# Shaping a minibinder against peptide deformylase

The target is peptide deformylase from Alphaproteobacteria: MSVLDLIFAPADILSKTANKVQNIDKTTKKFVNDMFDTMYENNGVGLAAPQVNKSLQILVMDCSPKNEKANPKVLINPKIKSFSQEEKIYEEGCLSFPGHYLEVLRPSEVKINYLDLNGKENEELFKGFESVCVQHEIDHLSGTLFVEYVSRLKRQIILKKMQKFKRFKVNKK

The starting design is a 65-residue minibinder: MSRLSRFSKEERRRIIELLKENDYTEDQVGEAYEAVKEILPEEDREYFSFFEFENFFIAQVLLEQ

This is the structural model for those sequences.
């Protein structure tokens, strides 16, 4: 088990477009395992590589309900192919923004093309909570943070609070 | 994405109220964690991560004076 350090907002790497993965090798597979360990340890349902200081188009997720079998998924170089017309509001939290919860309007279903750990291309339709989760994580890969869905004033307040949080975490260490 | 986003706004507000009413300090984060677990439904207690709780406590209680 290797739990990586989380990157908390604001941070430049969270606002940049991540690089495509060119080669899927043993280093990639180890990193994906470390991402899962980090996600689970922090009670997450999704995690994107920039959140652990790697500017790569890799996300991991497990939206399985509590007390049910784990359903881990890894998406490499994901690309949204289509969105449903139906949209729904979900309240989202982000591991890079502890304690901040925002209502975000998103398509209720999305079709995504991606590579698995064997480099095989897959196309998958995500529905319900998984649709929210995968879209949240894909946004991270394009440098889009969920605070961008609220007013500029509210976003600025949240980011100032996060700067205070980051200073607190540094001083406590 | 965080699992704490799955608690209702009202449930999170009640957690914050409990923590503030008891005046927990930074050194009491363990005690605060156990107190919050006691008010959760039993099915949620085993999945309530200490590390996510600690960050929540810092962000929503300690720094929101």
């Amino acid at each position: 088990m290797s739990v990586l350090d989380l990157i908390f907002a604001p941070a430049d790497i969270l606002s940049k477009t991540a690089n495509k993965v060119q080669n899927i090798d043993k280093t990639t597979k180890k990193f994906v395992n470390d991402m899962f360990d980090t996600m689970y340890e922090n009670n997450g349902v999704g995690l994107a590589a920039p959140q652990v200081n790697k500017s790569l188009q890799i996300l991991v997720m497990d939206c399985s309900p509590k007390n049910e079998k784990a359903n881990p998924k890894v998406l490499i170089n994901p690309k949204i192919k289509s969105f449903s017309q139906e949209e729904k509001i979900y309240e989202e939290g982000c591991l890079s923004f502890p304690g901040h919860y925002l209502e975000v309007l998103r398509p209720s279903e999305v079709k995504i093309n991606y590579l698995d750990l064997n480099g095989k291309e897959n196309e998958e339709l995500f529905k319900g909570f998984e649709s929210v989760c995968v879209q949240h994580e894909i946004d991270h890969l394009s440098g889009t943070l969920f605070v961008e869905y609220v007013s500029r004033l509210k976003r600025q307040i949240i980011l100032k609070k996060m700067q205070k949080f980051k200073r607190f975490k540094v001083n406590k260490k | 994405m965080s699992r704490l986003s799955r608690f209702s706004k009202e449930e999170r507000r009640r957690i914050i109220e409990l923590l503030k009413e008891n005046d927990y300090t930074e050194d009491q984060v363990g005690e605060a964690y156990e107190a919050v677990k006691e008010i959760l439904p039993e099915e949620d207690r085993e999945y309530f991560s200490f590390f996510e709780f600690e960050n929540f406590f810092i962000a929503q209680v300690l720094l929101e004076q």

The binder's N-terminal loop lies in the target's cleft, with M1 against target E92, F129, V132, C133 and H136. The backbone of this loop hydrogen-bonds to target N43, V45, G46, G93 and E137. Nearby, binder helix 1 approaches target E91 and Y101, while helix 4 rests on a target helix bearing K161, K164, F165 and F168.

All structures and binding changes here are computed by a model, not measured. Each variant is built on and compared with the working design, the best so far. Changes always refer to binder residues.

## 1. Positions 43 and 63

E43->Y/L63->D is predicted to bind more weakly and is dropped. Binder L63, in helix 4, rests against target K164, F165 and F168, whereas E43 only grazes target N67. Burying a carboxylate against aromatic rings is plausibly costly, but the variant's pose is too uncertain to show new contacts.

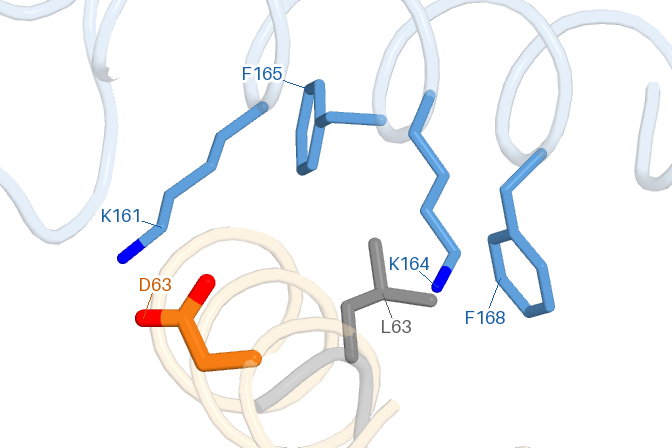
L63->D near target K161, K164, F165 and F168, with the old side chain gray, the new one orange and target residues blue. Only one of the repeated predictions is pictured each time, with dashes for its possible hydrogen bonds; only those that persist from model to model count as bonds in the text.

## 2. Positions 6, 59 and 60

R6->P/A59->V/Q60->R leaves predicted binding about the same and is not kept. Proline gives up the loop's contact at position 6 with target F129. In helix 4, valine adds target H100 to the F165 contact, and arginine preserves glutamine's hydrogen bond to the target G99 backbone. Gains and losses may cancel.

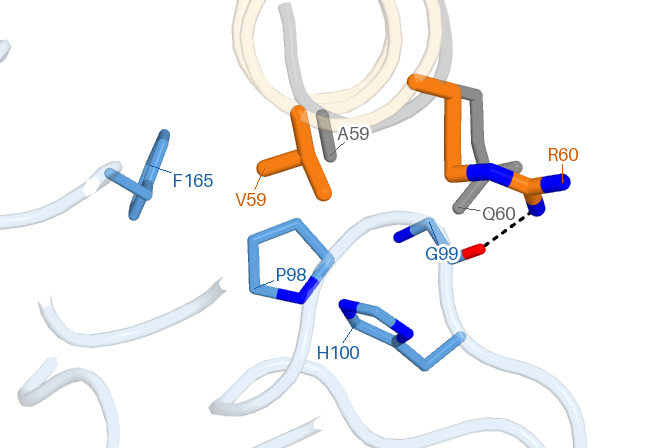
A59->V/Q60->R beside target P98, G99, H100 and F165.

## 3. Positions 6, 26, 51 and 64

With R6->L/E26->K/F51->Y/E64->Q, predicted binding hardly moves, so the working design stands. Binder L6 still meets target F129, and Y51 reaches target N42 as well as E41. However, the salt bridges from binder E26 to target K172 and from binder E64 to target K161 disappear, possibly masking a benefit elsewhere.

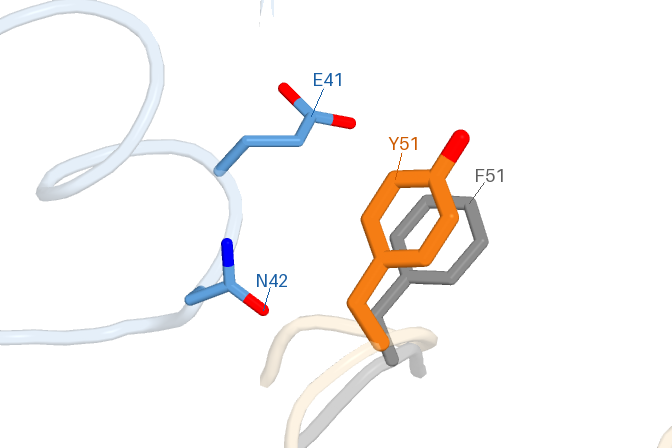
F51->Y beside target E41 and N42.

## 4. Positions 6 and 11

R6->L/E11->L is predicted to bind much more tightly and becomes the working design. Both arginine and leucine at binder position 6 touch target F129, but leucine can cover the ring without bringing a charge. Position 11, in helix 1, has no lasting target contact before or after. Nonpolar packing is an attractive explanation, yet R6->L brought no net gain in variant 3, and neither change is tested alone.

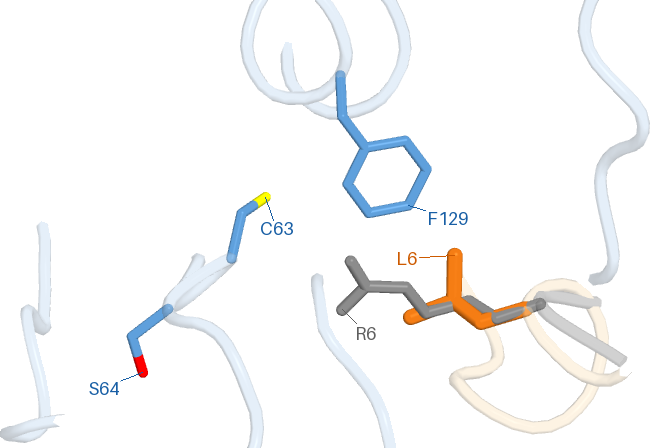
R6->L near target C63, S64 and F129.

## 5. Positions 5, 46, 51 and 52

S5->A/E46->R/F51->A/E52->A is predicted to bind more tightly and is carried forward. Binder A5 fits against target Y101 as well as E92, and R46 in helix 3 gains a hydrogen bond to target N67. In helix 4, A51 still touches target E41 and A52 still touches target N43, though glutamate's hydrogen bond is lost. Removing negative charge near target E41 might help, but the contributions cannot be separated.

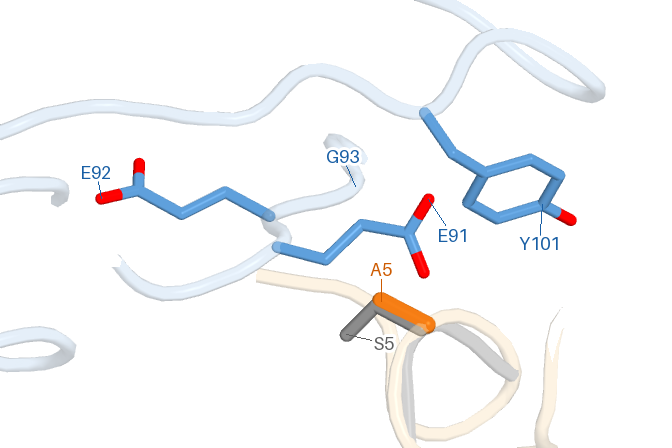
S5->A among target E91, E92, G93 and Y101.

## 6. Positions 3 and 5

R3->K/A5->K is predicted to bind far more weakly and is discarded. Binder R3 lies against target N43 and V45 and hydrogen-bonds to the backbones of target N43, D62 and S64. Lysine loses all of these and meets target F129 instead, while K5 leaves target E92 and Y101. Preserving the charge at position 3 is apparently not enough to hold this altered loop in place.

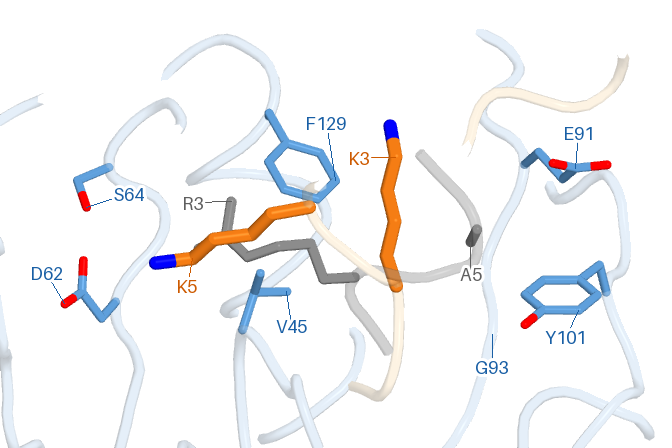
R3->K/A5->K with target V45, D62, S64, Y101 and F129.

## 7. Positions 5, 6 and 52

A5->S/L6->R/A52->E restores starting residues, is predicted to bind much more weakly, and is not kept. Binder positions 5 and 6 retain their partners, and E52 regains its hydrogen bond to target N43, although binder R3 loses its bond to target D62. Such similar contacts hardly explain the drop. The greater cost of stripping water from polar side chains may contribute.

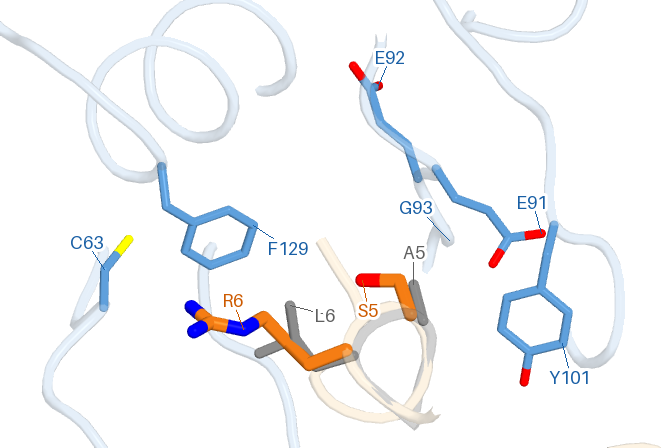
A5->S/L6->R near target E92, Y101 and F129.

## 8. Positions 2, 3, 5 and 9

For S2->R/R3->F/A5->D/K9->P, the model predicts far weaker binding, and the working design stays. Binder R2 reaches target L95 and Y101 but loses the backbone bond to target G93. Phenylalanine cannot reproduce arginine's bonds to target D62 and S64, and binder D5 leaves target E92 and Y101. Proline removes the salt bridge from binder K9 to target E103.

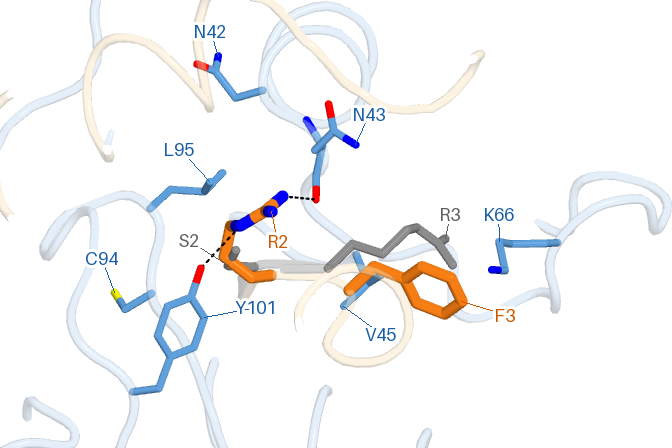
S2->R/R3->F near target N43, V45, K66, L95 and Y101.

## 9. Positions 26, 29 and 32

E26->R/V29->A/A32->G is predicted to bind more tightly and becomes the working design. In a binder loop, R26 surrenders the salt bridge to target K172 but hydrogen-bonds to the target F168 backbone and extends its packing to K173. Arginine's reach may outweigh its like charge. Positions 29 and 32, in helix 2, make no steady target contact, though they could act through the fold.

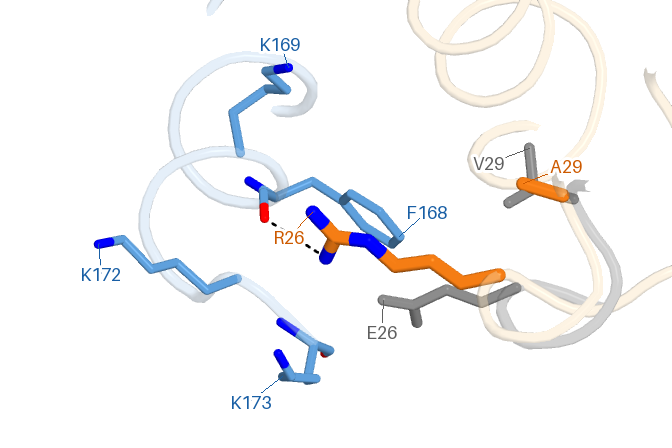
E26->R/V29->A with target F168, K169, K172 and K173.

## 10. Positions 6, 48 and 63

Much weaker binding is predicted for L6->F/F48->N/L63->M, which is set aside. Binder F6 adds target V45 to its F129 contact, M63 keeps leucine's partners, and position 48 loses only a glancing touch on target N43. These contacts do not account for the result, although the salt bridge from binder E64 to target K161 also vanishes.

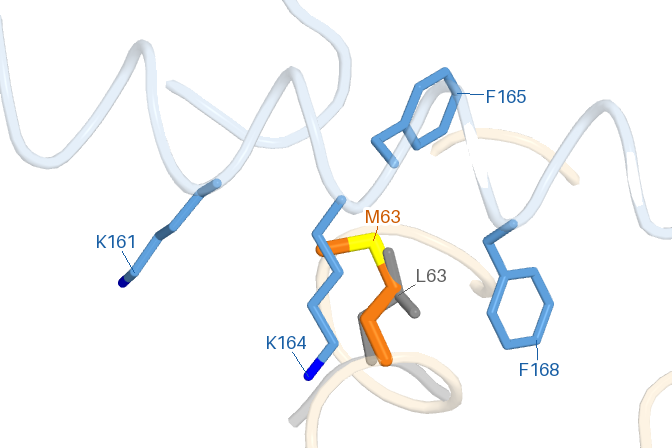
L63->M beside target K161, K164, F165 and F168.

## 11. Positions 3 and 49

R3->H/S49->V is predicted to bind far more weakly and is dropped. Binder H3 keeps the backbone bond to target N43, but its shorter side chain no longer bonds to target D62 or S64. Valine touches target E41 and N43 yet lacks serine's hydroxyl, and the bond to the E41 backbone goes. Both changes trade hydrogen bonds for packing, apparently a poor exchange here.

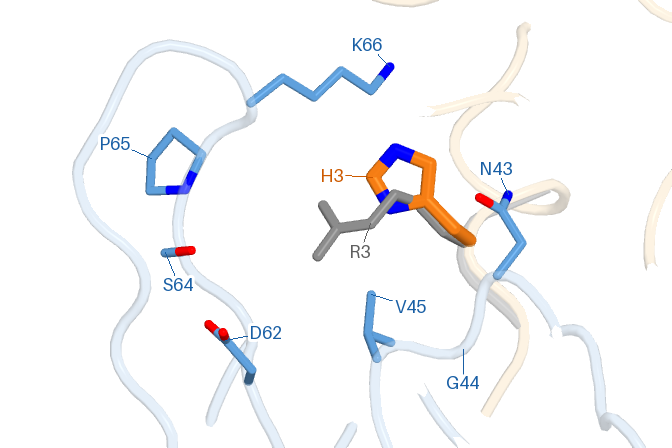
R3->H near target N43, V45, D62, S64 and K66.

## 12. Positions 5 and 12

A5->E/R12->L also gives much weaker predicted binding and is not adopted. Binder E5 loses alanine's contacts, perhaps repelled by target E91 and E92. Leucine forfeits the salt bridge from binder R12 to target E91 and its packing on Y101. Binder K9 lets go too, leaving this acidic patch without its positive partners.

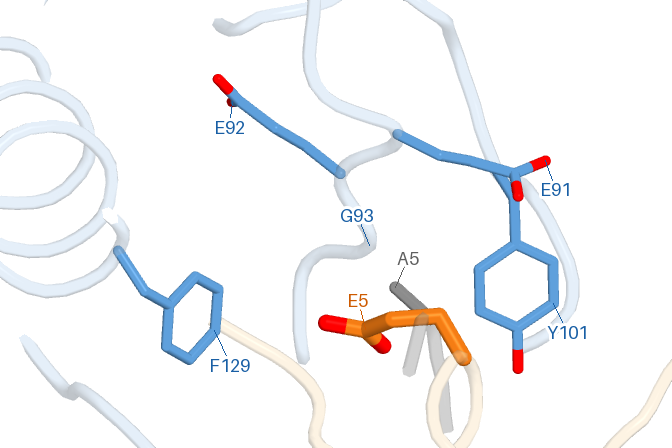
A5->E near target E91, E92 and Y101.

## 13. Positions 1, 56 and 63

M1->T/F56->D/L63->F is predicted to bind much more weakly, so the working design remains. Binder T1 keeps the backbone bonds and adds a bond to target E137, but no longer reaches target E92, F129, V132 or H136. Binder D56 replaces packing on target Y101 with hydrogen bonds to G99 and Y101, while F63 loses target F168. The new polar contacts seem unable to repay the lost packing.

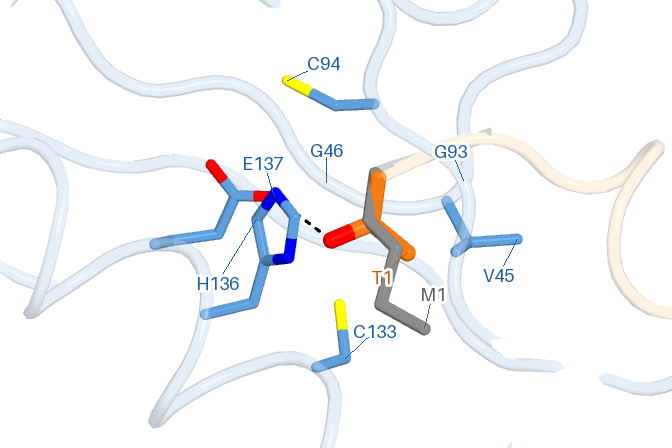
M1->T among target V45, G46, C133, H136 and E137.

## 14. Positions 5, 6, 9 and 43

The prediction for A5->L/L6->D/K9->E/E43->R is far weaker binding, and it is discarded. Binder L5 keeps alanine's partners and adds target E91, but D6 abandons target F129 for K66. Binder E9 loses lysine's contacts with target E91 and E103, as expected for like charges. Position 43 stays peripheral.

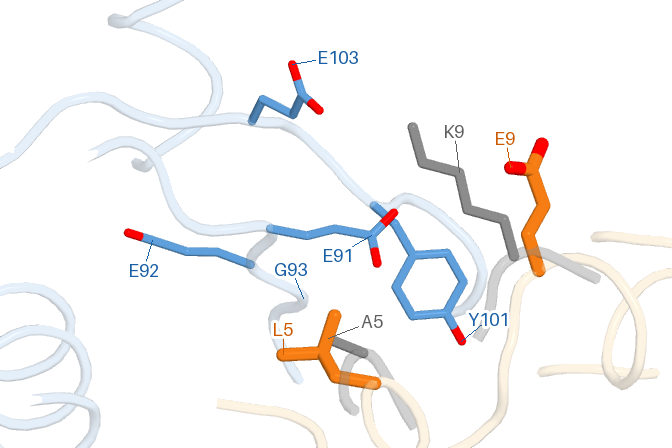
A5->L/K9->E near target E91, E92, Y101 and E103.

## 15. Positions 9, 56 and 60

K9->I/F56->Y/Q60->V is predicted to bind more weakly and is not kept. Binder Y56 preserves the aromatic contact with target Y101. Isoleucine, however, cannot form the salt bridge to target E103, and valine touches target G99 without glutamine's hydrogen bond. These losses, along with the bridge from binder E64 to target K161, may explain the decline.

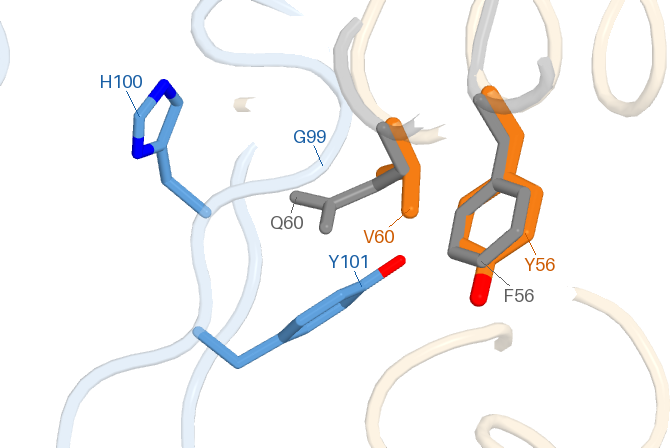
F56->Y/Q60->V beside target G99, H100 and Y101.

## 16. Positions 1, 9, 26 and 58

M1->L/K9->Y/R26->H/I58->A is predicted to bind much more weakly and is dropped. Binder L1 retains most of methionine's contacts but misses target V132, and Y9 leaves the acidic patch. Binder H26 loses target K173 and the bond to F168, while A58 no longer reaches target K169. The losses are too scattered to blame one change.

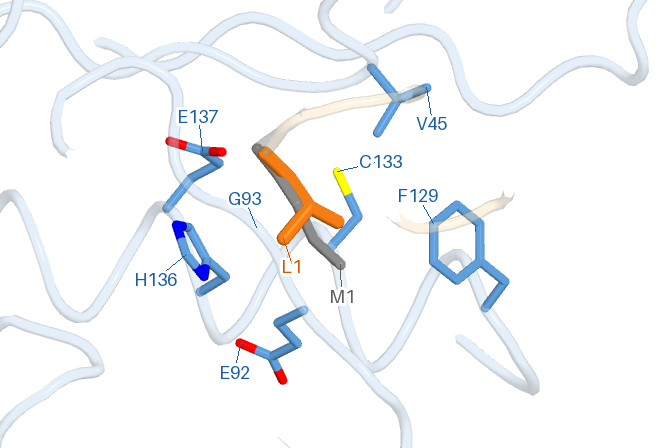
M1->L among target V45, E92, F129, C133 and H136.

## What the target asks of a binder

The best design is variant 9, which includes the changes from variants 4 and 5: MSRLALFSKELRRRIIELLKENDYTRDQAGEGYEAVKEILPEEDRRYFSFAAFENFFIAQVLLEQ

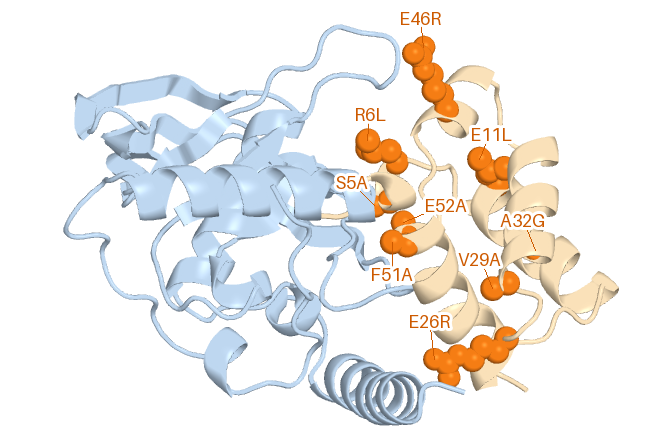
The final complex, with the target pale blue, the binder pale orange and side chains that differ from the start as orange spheres.

This design is predicted to bind much more tightly than the start, with a confidently modelled interface. Because changes came in groups, preferences at single positions remain inferences.

The predictions favor a binder N-terminal loop that keeps its backbone hydrogen bonds, with methionine at 1 filling the cleft and arginine at 3 reaching the target D62 and S64 backbones. A small residue at 5 suits target E92 and Y101, and leucine at 6 suits target F129. Binder K9 and R12 supply positive charge for target E103 and E91.

Farther out, the predictions favor nonpolar binder residues at 58, 59, 62 and 63 against target F165 and F168, with arginine at 26 alongside. Binder 56 suits an aromatic ring against target Y101, and 49 and 60 suit hydrogen-bond donors for the target E41 and G99 backbones. They disfavor variants that put acidic residues at binder 5, 6, 9, 56 or 63, replace M1 or R3, or strip the positive charges facing the target's acidic patch.